# A minibinder against a UspA-family nucleotide-binding protein

Target, a UspA-family nucleotide-binding protein from Halobacteriales: MYEILMPIDTSESRGRKQAAFVTALPGASESIHVSLLYVFDDENKAETTAPRQLSGGNAAFKRLREANVGIEQVSRIGKPAEQIVSVAEELDADLLVLGGRKHSPGRSALFGSVTQSVIRQTERPVTVTGGEAAET

Starting binder, 63 residues: MKTLKEALLEALRKSGNKARLDPIAENMEEIEIRVEEDEKGDYVYVYFKLKGKDYVVVFPIKR

Folding the sequences together gives this model.
């Protein structure tokens, strides 16, 4: 089973694009499993809110479910980048799929601060999907 | 004659990530590869299309 960790946020557009990447991969319904992660800053919310209840998580969940991709929902509390890296190690993830690529001219990659931090903290491959970033 | 996909797979092998990325590399189109140096090592940025949409995958390689 190919294990993908998919951290989401509150952006419906980013969540949808993250899921679209996974569903475009060959054998997604048969050989891919997605852990849908949200990192909360508040324990009460983490205990009462599943990632699919957030707009980005909901958008991703719906698209993955429509494609019959196996999904697990994971909630953590703490600093986003550190928790994302920690969960990736716990799951032995094959790939991280993040949103938050900013628009960049040419071939320069420009990422949000959480995405950049995750890339620097893990040796695992990180795919970054496009978002509805500001025009540049 | 290597394709850009074959060059990508070779870079992934040197990084130790080949098995983790083989499944997605098969369908990558319009591949462009850049390497950027950082105090912790070199990072490979692979820009590609998958079914018409643009993505980038990033992973480190050892110096």
């Amino acid at each position: 089973m190919y294990e993908i960790l998919m951290p989401i946020d509150t952006s419906e557009s980013r969540g949808r694009k993250q899921a679209a990447f996974v569903t475009a991969l060959p054998g997604a319904s048969e050989s891919i499993h997605v852990s849908l992660l949200y990192v909360f800053d508040d324990e009460n919310k983490a205990e009462t809110t599943a990632p699919r209840q957030l707009s980005g998580g909901n958008a991703a969940f719906k698209r993955l479910r429509e494609a019959n991709v196996g999904i697990e929902q994971v909630s953590r509390i703490g600093k986003p980048a550190e928790q994302i890296v920690s969960v990736a190690e716990e799951l032995d993830a094959d790939l991280l799929v993040l949103g938050g690529r900013k628009h960049s001219p040419g071939r320069s990659a420009l990422f949000g601060s959480v995405t950049q931090s995750v890339i620097r903290q893990t040796e695992r491959p990180v795919t970054v999907t496009g978002g509805e970033a500001a025009e540049t | 004659m290597k394709t850009l996909k074959e060059a990508l797979l070779e870079a992934l092998r040197k990084s130790g990530n080949k098995a983790r990325l083989d499944p997605i590399a098969e369908n990558m189109e319009e591949i462009e590869i850049r390497v950027e140096e950082d105090e912790k090592g070199d990072y490979v940025y692979v820009y590609f299309k998958l079914k018409g949409k643009d993505y980038v995958v990033v992973f480190p390689i050892k110096r």

The binder's third strand pairs with a target strand through backbone hydrogen bonds to target V126 and V128. Its second helix lies against target Y2, L25, P26 and P125, near the target's acidic D92 and D94. Its second strand reaches target F21, F111, I119 and R120.

All structures and effects on binding here are a prediction model's estimates, presumably sensible but not measured. Each trial mutates the template, meaning the best design so far. Residues belong to the binder unless identified as the target's.

## The paired strand and the second helix

What does L21M/V58I do to the starting design?

It is predicted to leave the stability of the complex about the same, so the template stays. In the second helix, M21 rests on target P125 as leucine does. In the third strand, I58 keeps valine's contacts with target F111 and I119 and its backbone bond to target V126. Both swaps preserve hydrophobic character, which may explain the tolerance, although Y47 loses its hydrogen bond to the backbone of target R107.

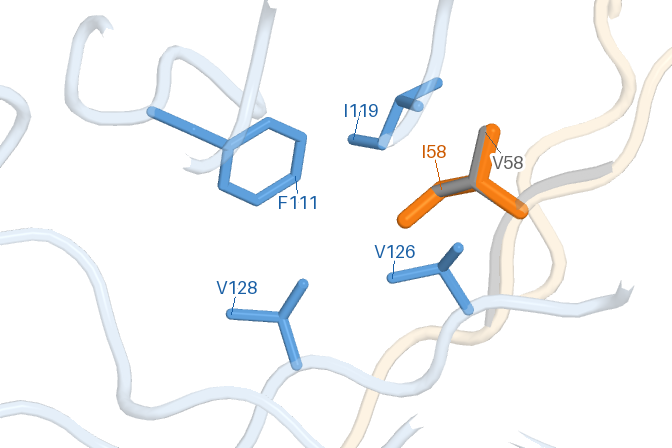
V58I is shown with the old side chain in gray, the new one in orange, and target F111, I119, V126 and V128 in blue. Each close-up shows one of several predicted models, with close polar atoms joined by dashes; the description keeps to bonds found in a majority of the models.

How does the complex respond to R20K/V57L?

Little change in stability is predicted, and neither mutation is kept. K20 retains the backbone hydrogen bond to target Y2 and contact with target D94, but loses arginine's salt bridge to target D92 and its packing against target P125. L57 trades steady contact with target T127 for glancing ones. Keeping a positive charge beside the acidic patch may be enough at position 20.

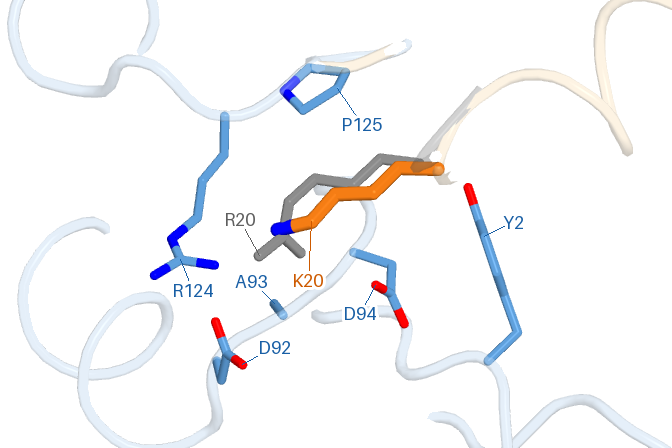
R20K is shown with target Y2, D92, D94, R124 and P125.

What follows from I24V/Y43R/P60L?

This combination is predicted to stabilize the complex and becomes the template. The smaller V24 meets target F21 instead of target L25. In the second strand, Y43 lies against target I119 and R120, whereas R43 both touches target I119 and hydrogen-bonds to its backbone. L60 only grazes target E123, where proline sits more firmly.

K40 also gains a hydrogen bond to the backbone of target R120, while D38 loses its salt bridge to that residue. Arginine plausibly suits the exposed carbonyls at the end of this target helix, but the trial cannot separate the mutations.

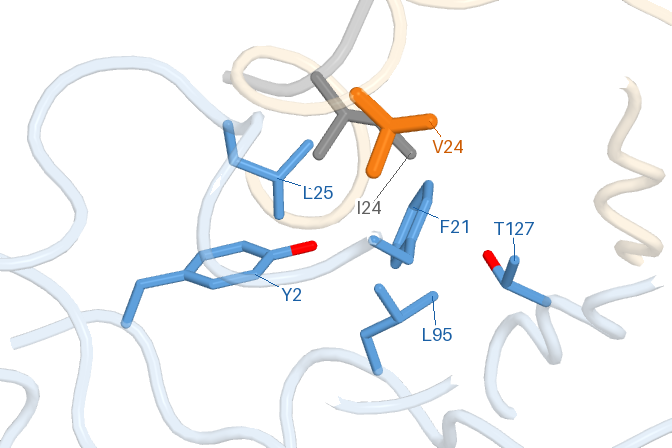
I24V appears among target Y2, F21, L25, L95 and T127.

## The periphery of the interface

Does A7Q/K53E change the prediction?

Yes, the pair is predicted to stabilize the complex, and both mutations are carried forward. Neither position 7 in the first helix nor position 53 in the third strand has a steady target contact before or after, and V57 loses its contact with target T127. The contacts do not explain the gain.

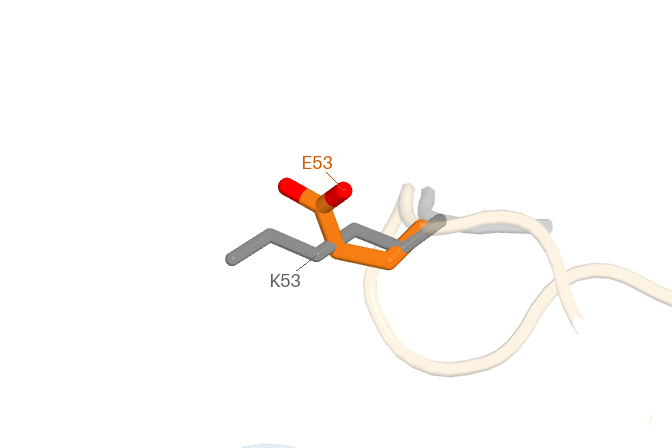
K53E is shown with no target residue close enough to draw.

What is the effect of L4P/E30D?

The model predicts a more stable complex, making this the new template. Position 4 stays clear of the target, and the shortened loop residue D30 just brushes target R107. Elsewhere, R43 adds packing and a hydrogen bond to the backbone of target R120, and Y47 bonds to the backbone of target R107. The benefit may be indirect, through a small adjustment in how the binder sits.

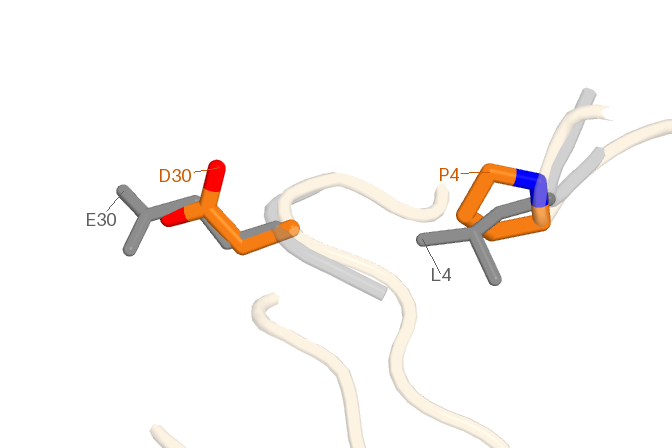
E30D and L4P are shown, with no target residue near enough to include.

## The sheet face and the adjoining helix

How does V57F/V58M fare in the paired strand?

It is predicted to destabilize the complex strongly and is dropped. F57 extends beyond target T127 to target L95, P125 and V126, while M58 adds packing against target F111, V126 and V128. Meanwhile, R20 loses its salt bridge to target D92 and its contact with target P125. The combined bulk may disturb the neighboring helix, so touching more of the target need not mean a better fit.

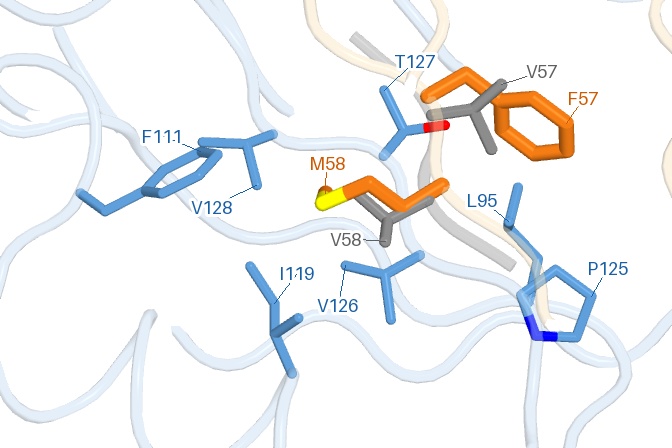
V57F and V58M are shown with target L95, F111, I119 and P125 through V128.

What happens with V24K/R43L/F59E?

Severe destabilization is predicted, and the template is retained. The variant cannot be placed reliably on the target, so its contacts are unknown. In the template, V24 touches target F21, F59 touches target P125, and R43 bonds to the backbones of target I119, R120 and T122. Putting charges against nonpolar surfaces while removing a hydrogen-bond donor is a likely cause.

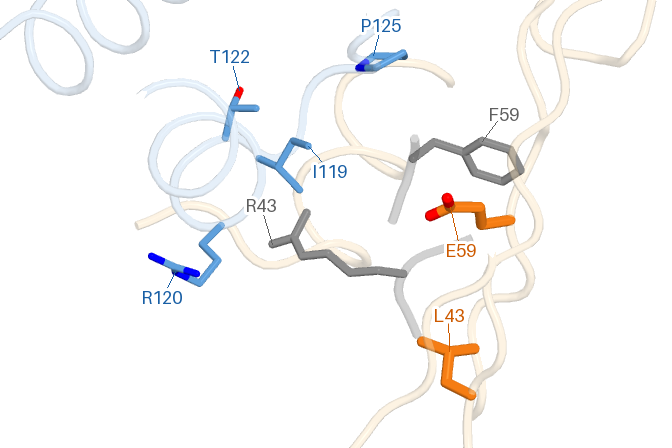
R43L and F59E are laid onto the earlier design's pose beside target I119, R120, T122 and P125.

Where does E26D/R43Y leave the complex?

The pair is predicted to destabilize it and is not kept. The shorter D26 no longer reaches target P26. Y43 still lies against target I119 and R120 but makes none of arginine's hydrogen bonds, and K40 loses its bond to the backbone of target Q121. This supports the idea that the helix end favors arginine's donors, although position 43 does not change alone.

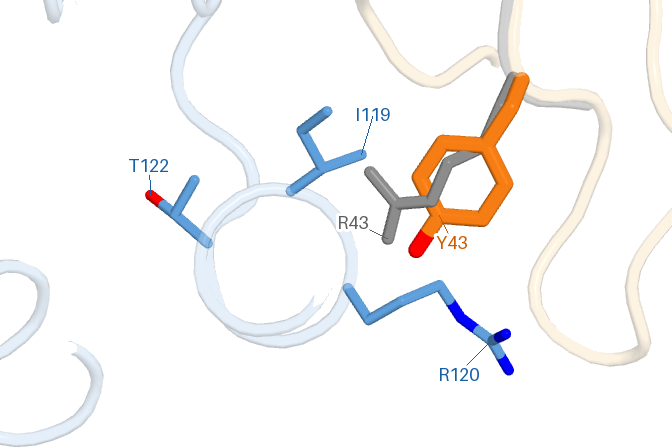
R43Y is shown next to target I119, R120 and T122.

What does V56Q/K62Y do along the third strand?

These mutations are predicted to destabilize the complex, so the template stands. Q56 keeps the backbone pairing with target V128 and bonds to the backbone of target S108, but gives up valine's packing against target V128. Y62 still touches target E123, without lysine's salt bridge. The new hydrogen bond apparently does not repay the lost nonpolar contact and charge pairing, and K40, R43 and Y47 lose hydrogen bonding too.

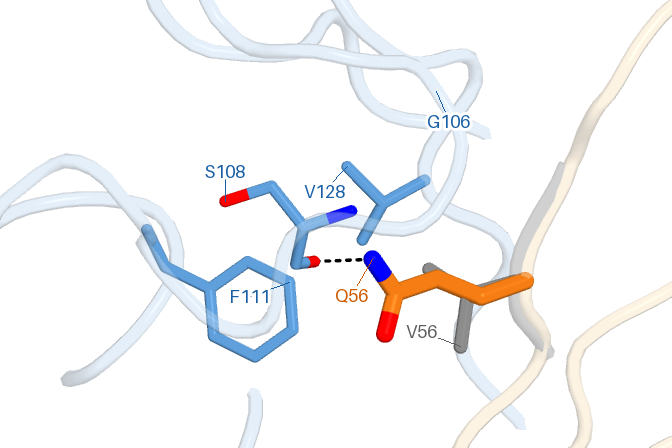
V56Q appears with target G106, S108, F111 and V128.

How does V24L/D30E/V57I compare with the template?

It is predicted to destabilize the complex greatly and is set aside. L24 touches target L25 as well as target F21, E30 forms a salt bridge with target R107, and I57 keeps contact with target T127. Against these gains, P23 loses contact with target Y2. Crowding under the second helix is conceivable, but the contacts do not account for so large a penalty.

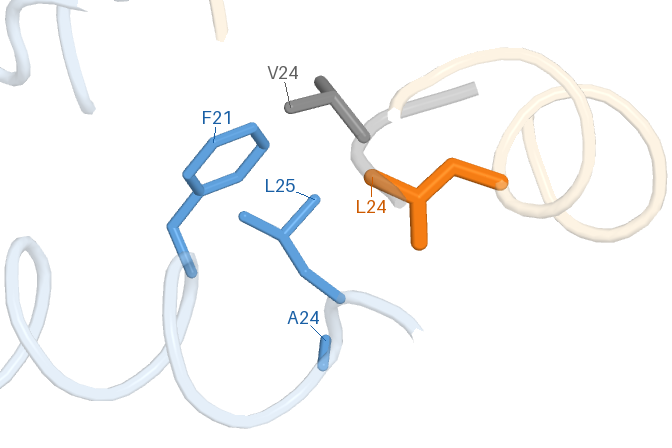
V24L is shown near target F21, A24 and L25, with the old binder laid onto the new pose.

## The second helix and the target's loops

What comes of R20G/E32W/K51L?

A large predicted loss of stability leaves the template in place. Glycine has no side chain to replace R20's salt bridges with target D92 and D94. W32 settles against target R107, while L51 only skims target A24. The binder shifts, with N17 and L21 leaving target P125 and K18 and A19 making backbone bonds to target Y2. R20 may help hold the helix in position, though the other mutations could contribute.

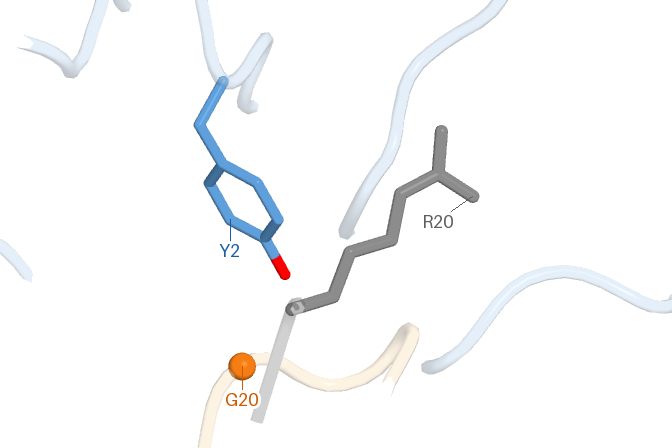
R20G is shown beside target Y2, with the old binder laid onto the new pose.

Does N17Q/E26D make a difference?

Predicted stability is essentially unchanged, and the template stays. Q17 keeps asparagine's contact with target P125 and adds a hydrogen bond to the backbone of target E123, while D26 again loses target P26. Either the effects cancel or both are small. If they are small, R43Y is the likelier source of the penalty in E26D/R43Y.

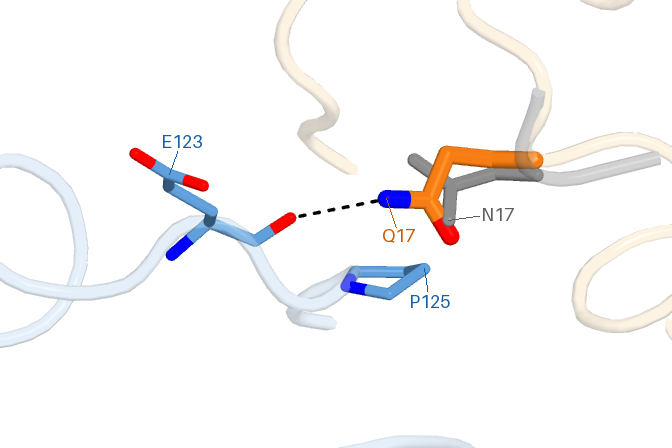
N17Q is shown with target E123 and P125.

What results from L9E/D22K/E26D/V57M?

Together they are predicted to stabilize the complex, and all enter the template. Positions 9 and 22 have no steady target contact in either form. D26 lets go of target P26 as N27 picks it up, and M57 lightly touches target V126 and T127 in place of valine's firmer contact with the latter. No contact clearly explains the gain, which could involve the altered charges on the binder's own helices.

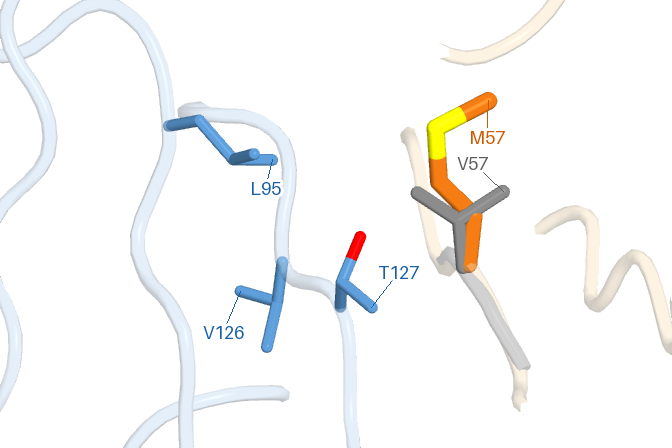
V57M appears beside target L95, V126 and T127.

## The flanks and center of the strand pairing

How is the complex affected by P23E/Y45L/D54H?

The set is predicted to destabilize it sharply and is discarded. E23 loses proline's contact with target Y2, and L45 scarcely reaches target F111, against which tyrosine packs. H54 preserves the backbone bond to target G130. R20 also loses its backbone bond to target Y2 and its salt bridge to target D92. A loosened helix and a lost aromatic contact are both plausible causes.

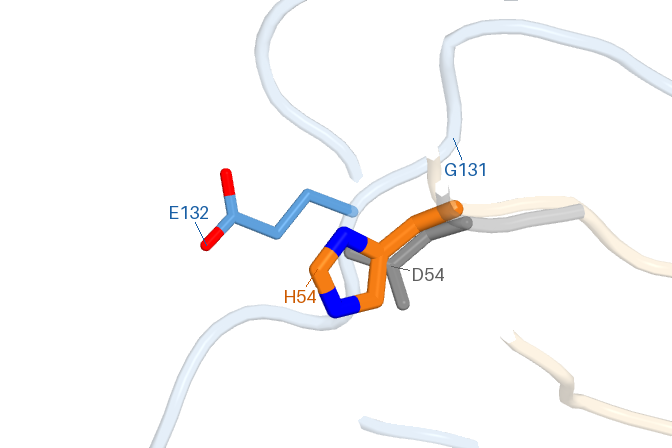
D54H is shown with target G131 and E132.

What changes with K14R/M57V?

The complex is predicted to be about as stable as before, so K14 and M57 remain. Position 14 has no steady target contact either way. V57 regains its packing against target T127, and F59 touches target P125 again. Valine and methionine seem interchangeable here, suggesting that the gain from L9E/D22K/E26D/V57M owes little to methionine.

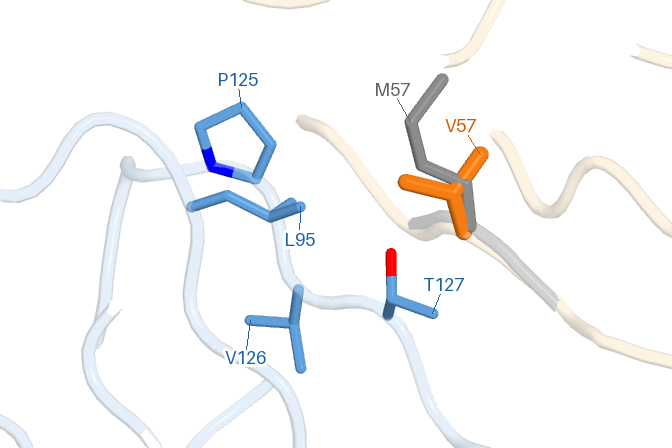
M57V is shown among target L95, P125, V126 and T127.

What is predicted for R20E/N27G/F48R?

The mutations are predicted to destabilize the complex severely, and none is kept. No dependable binding arrangement emerges, so any explanation rests on the template. There, E20 would face the like charges of target D92 and D94, G27 would lack the side chain that meets target P26, and R48 would put a charge against target F21 in place of an aromatic ring. Any of these could be costly.

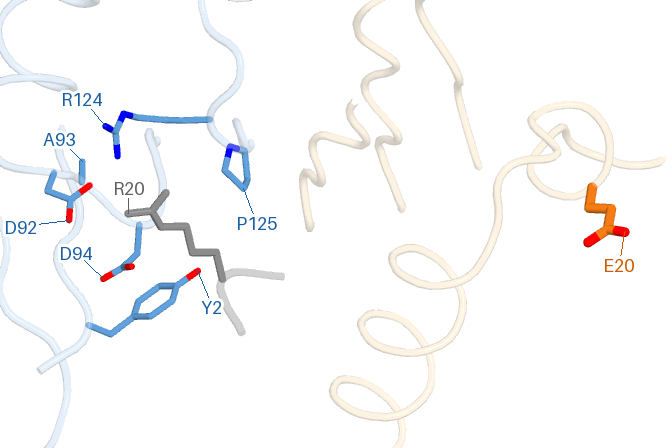
R20E is laid onto the earlier design's pose near target Y2, D92, D94, R124 and P125.

How does N17H/N27I play out in the second helix?

Destabilization is predicted, and the template is unchanged. H17 sits more firmly against target P125 than asparagine does, and position 27 switches from target P26 to target L25. However, L50 loses contact with target F21, as K51 does with target A24. Closer packing by the helix may come at the expense of this neighboring patch.

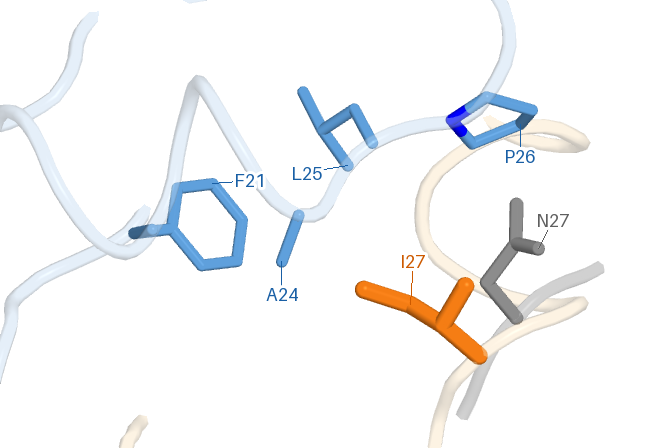
N27I appears with target F21, A24, L25 and P26.

What does Y45E/Y55F do on the binder's sheet?

It is predicted to destabilize the complex substantially and is not adopted. E45 makes only marginal contact with target A109 and F111. F55 stays against target F21 and T129 but exchanges target T127 for target K17. Hydrogen bonds from K40, R43 and D54 to the backbones of target Q121, T122 and G130, respectively, disappear. Both trials that replace Y45 fare very poorly, suggesting that its ring matters, though neither isolates it.

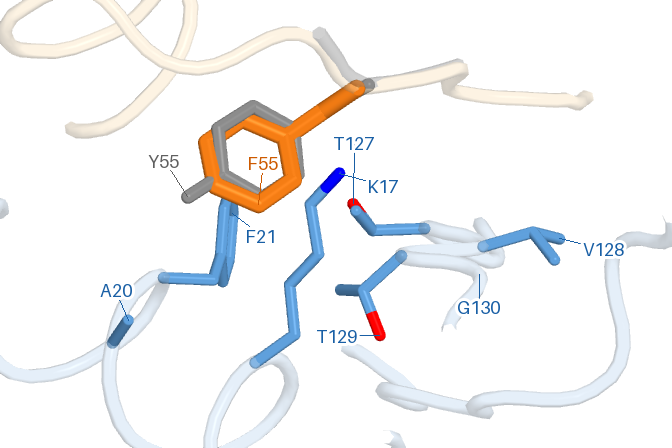
Y55F is shown with target K17, F21, T127, T129 and G130.

## The whole interface

The best design carries L4P/A7Q/L9E/D22K/I24V/E26D/E30D/Y43R/K53E/V57M/P60L. It is predicted to form a far more stable complex than the starting binder, with a confidently modelled interface.

Its sequence: MKTPKEQLEEALRKSGNKARLKPVADNMEDIEIRVEEDEKGDRVYVYFKLKGEDYVMVFLIKR

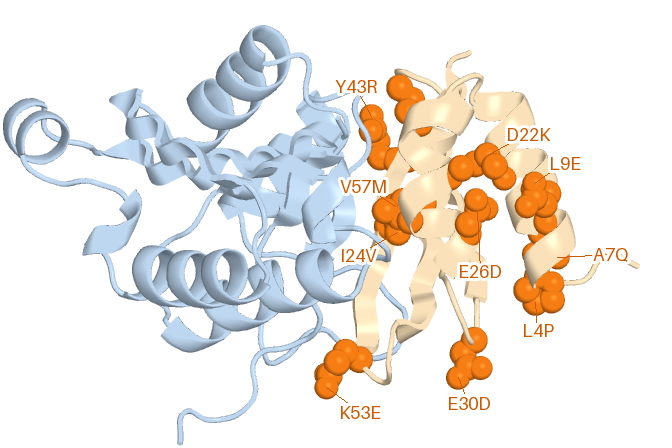
The final complex is shown with the target in pale blue, the binder in pale orange, and side chains that differ from the start as orange spheres.

The predictions favor a binder strand that extends the target's sheet, with positions 54, 56 and 58 bonded to the backbones of target G130, V128 and V126. Moderately sized hydrophobic side chains suit this strand: valine at 56, valine, leucine or methionine at 57, and valine or isoleucine at 58. Beside it, they favor aromatic Y45 against target F111, and F48, L50, Y55 and a small V24 around target F21.

At the edges, the favored designs have a positive residue at 20 beside target D92 and D94, arginine at 43 donating hydrogen bonds to the backbone near target I119, and lysine at 62 opposite target E123. Positions outside the interface can also improve the prediction.

Because every trial combines mutations, the warnings for single positions are inferences. The predictions argue against removing or reversing the charge at 20, replacing the ring at 45, putting charges against the target's nonpolar patches, and adding bulk in combinations such as V57F/V58M or V24L/D30E/V57I, even when this creates new contacts.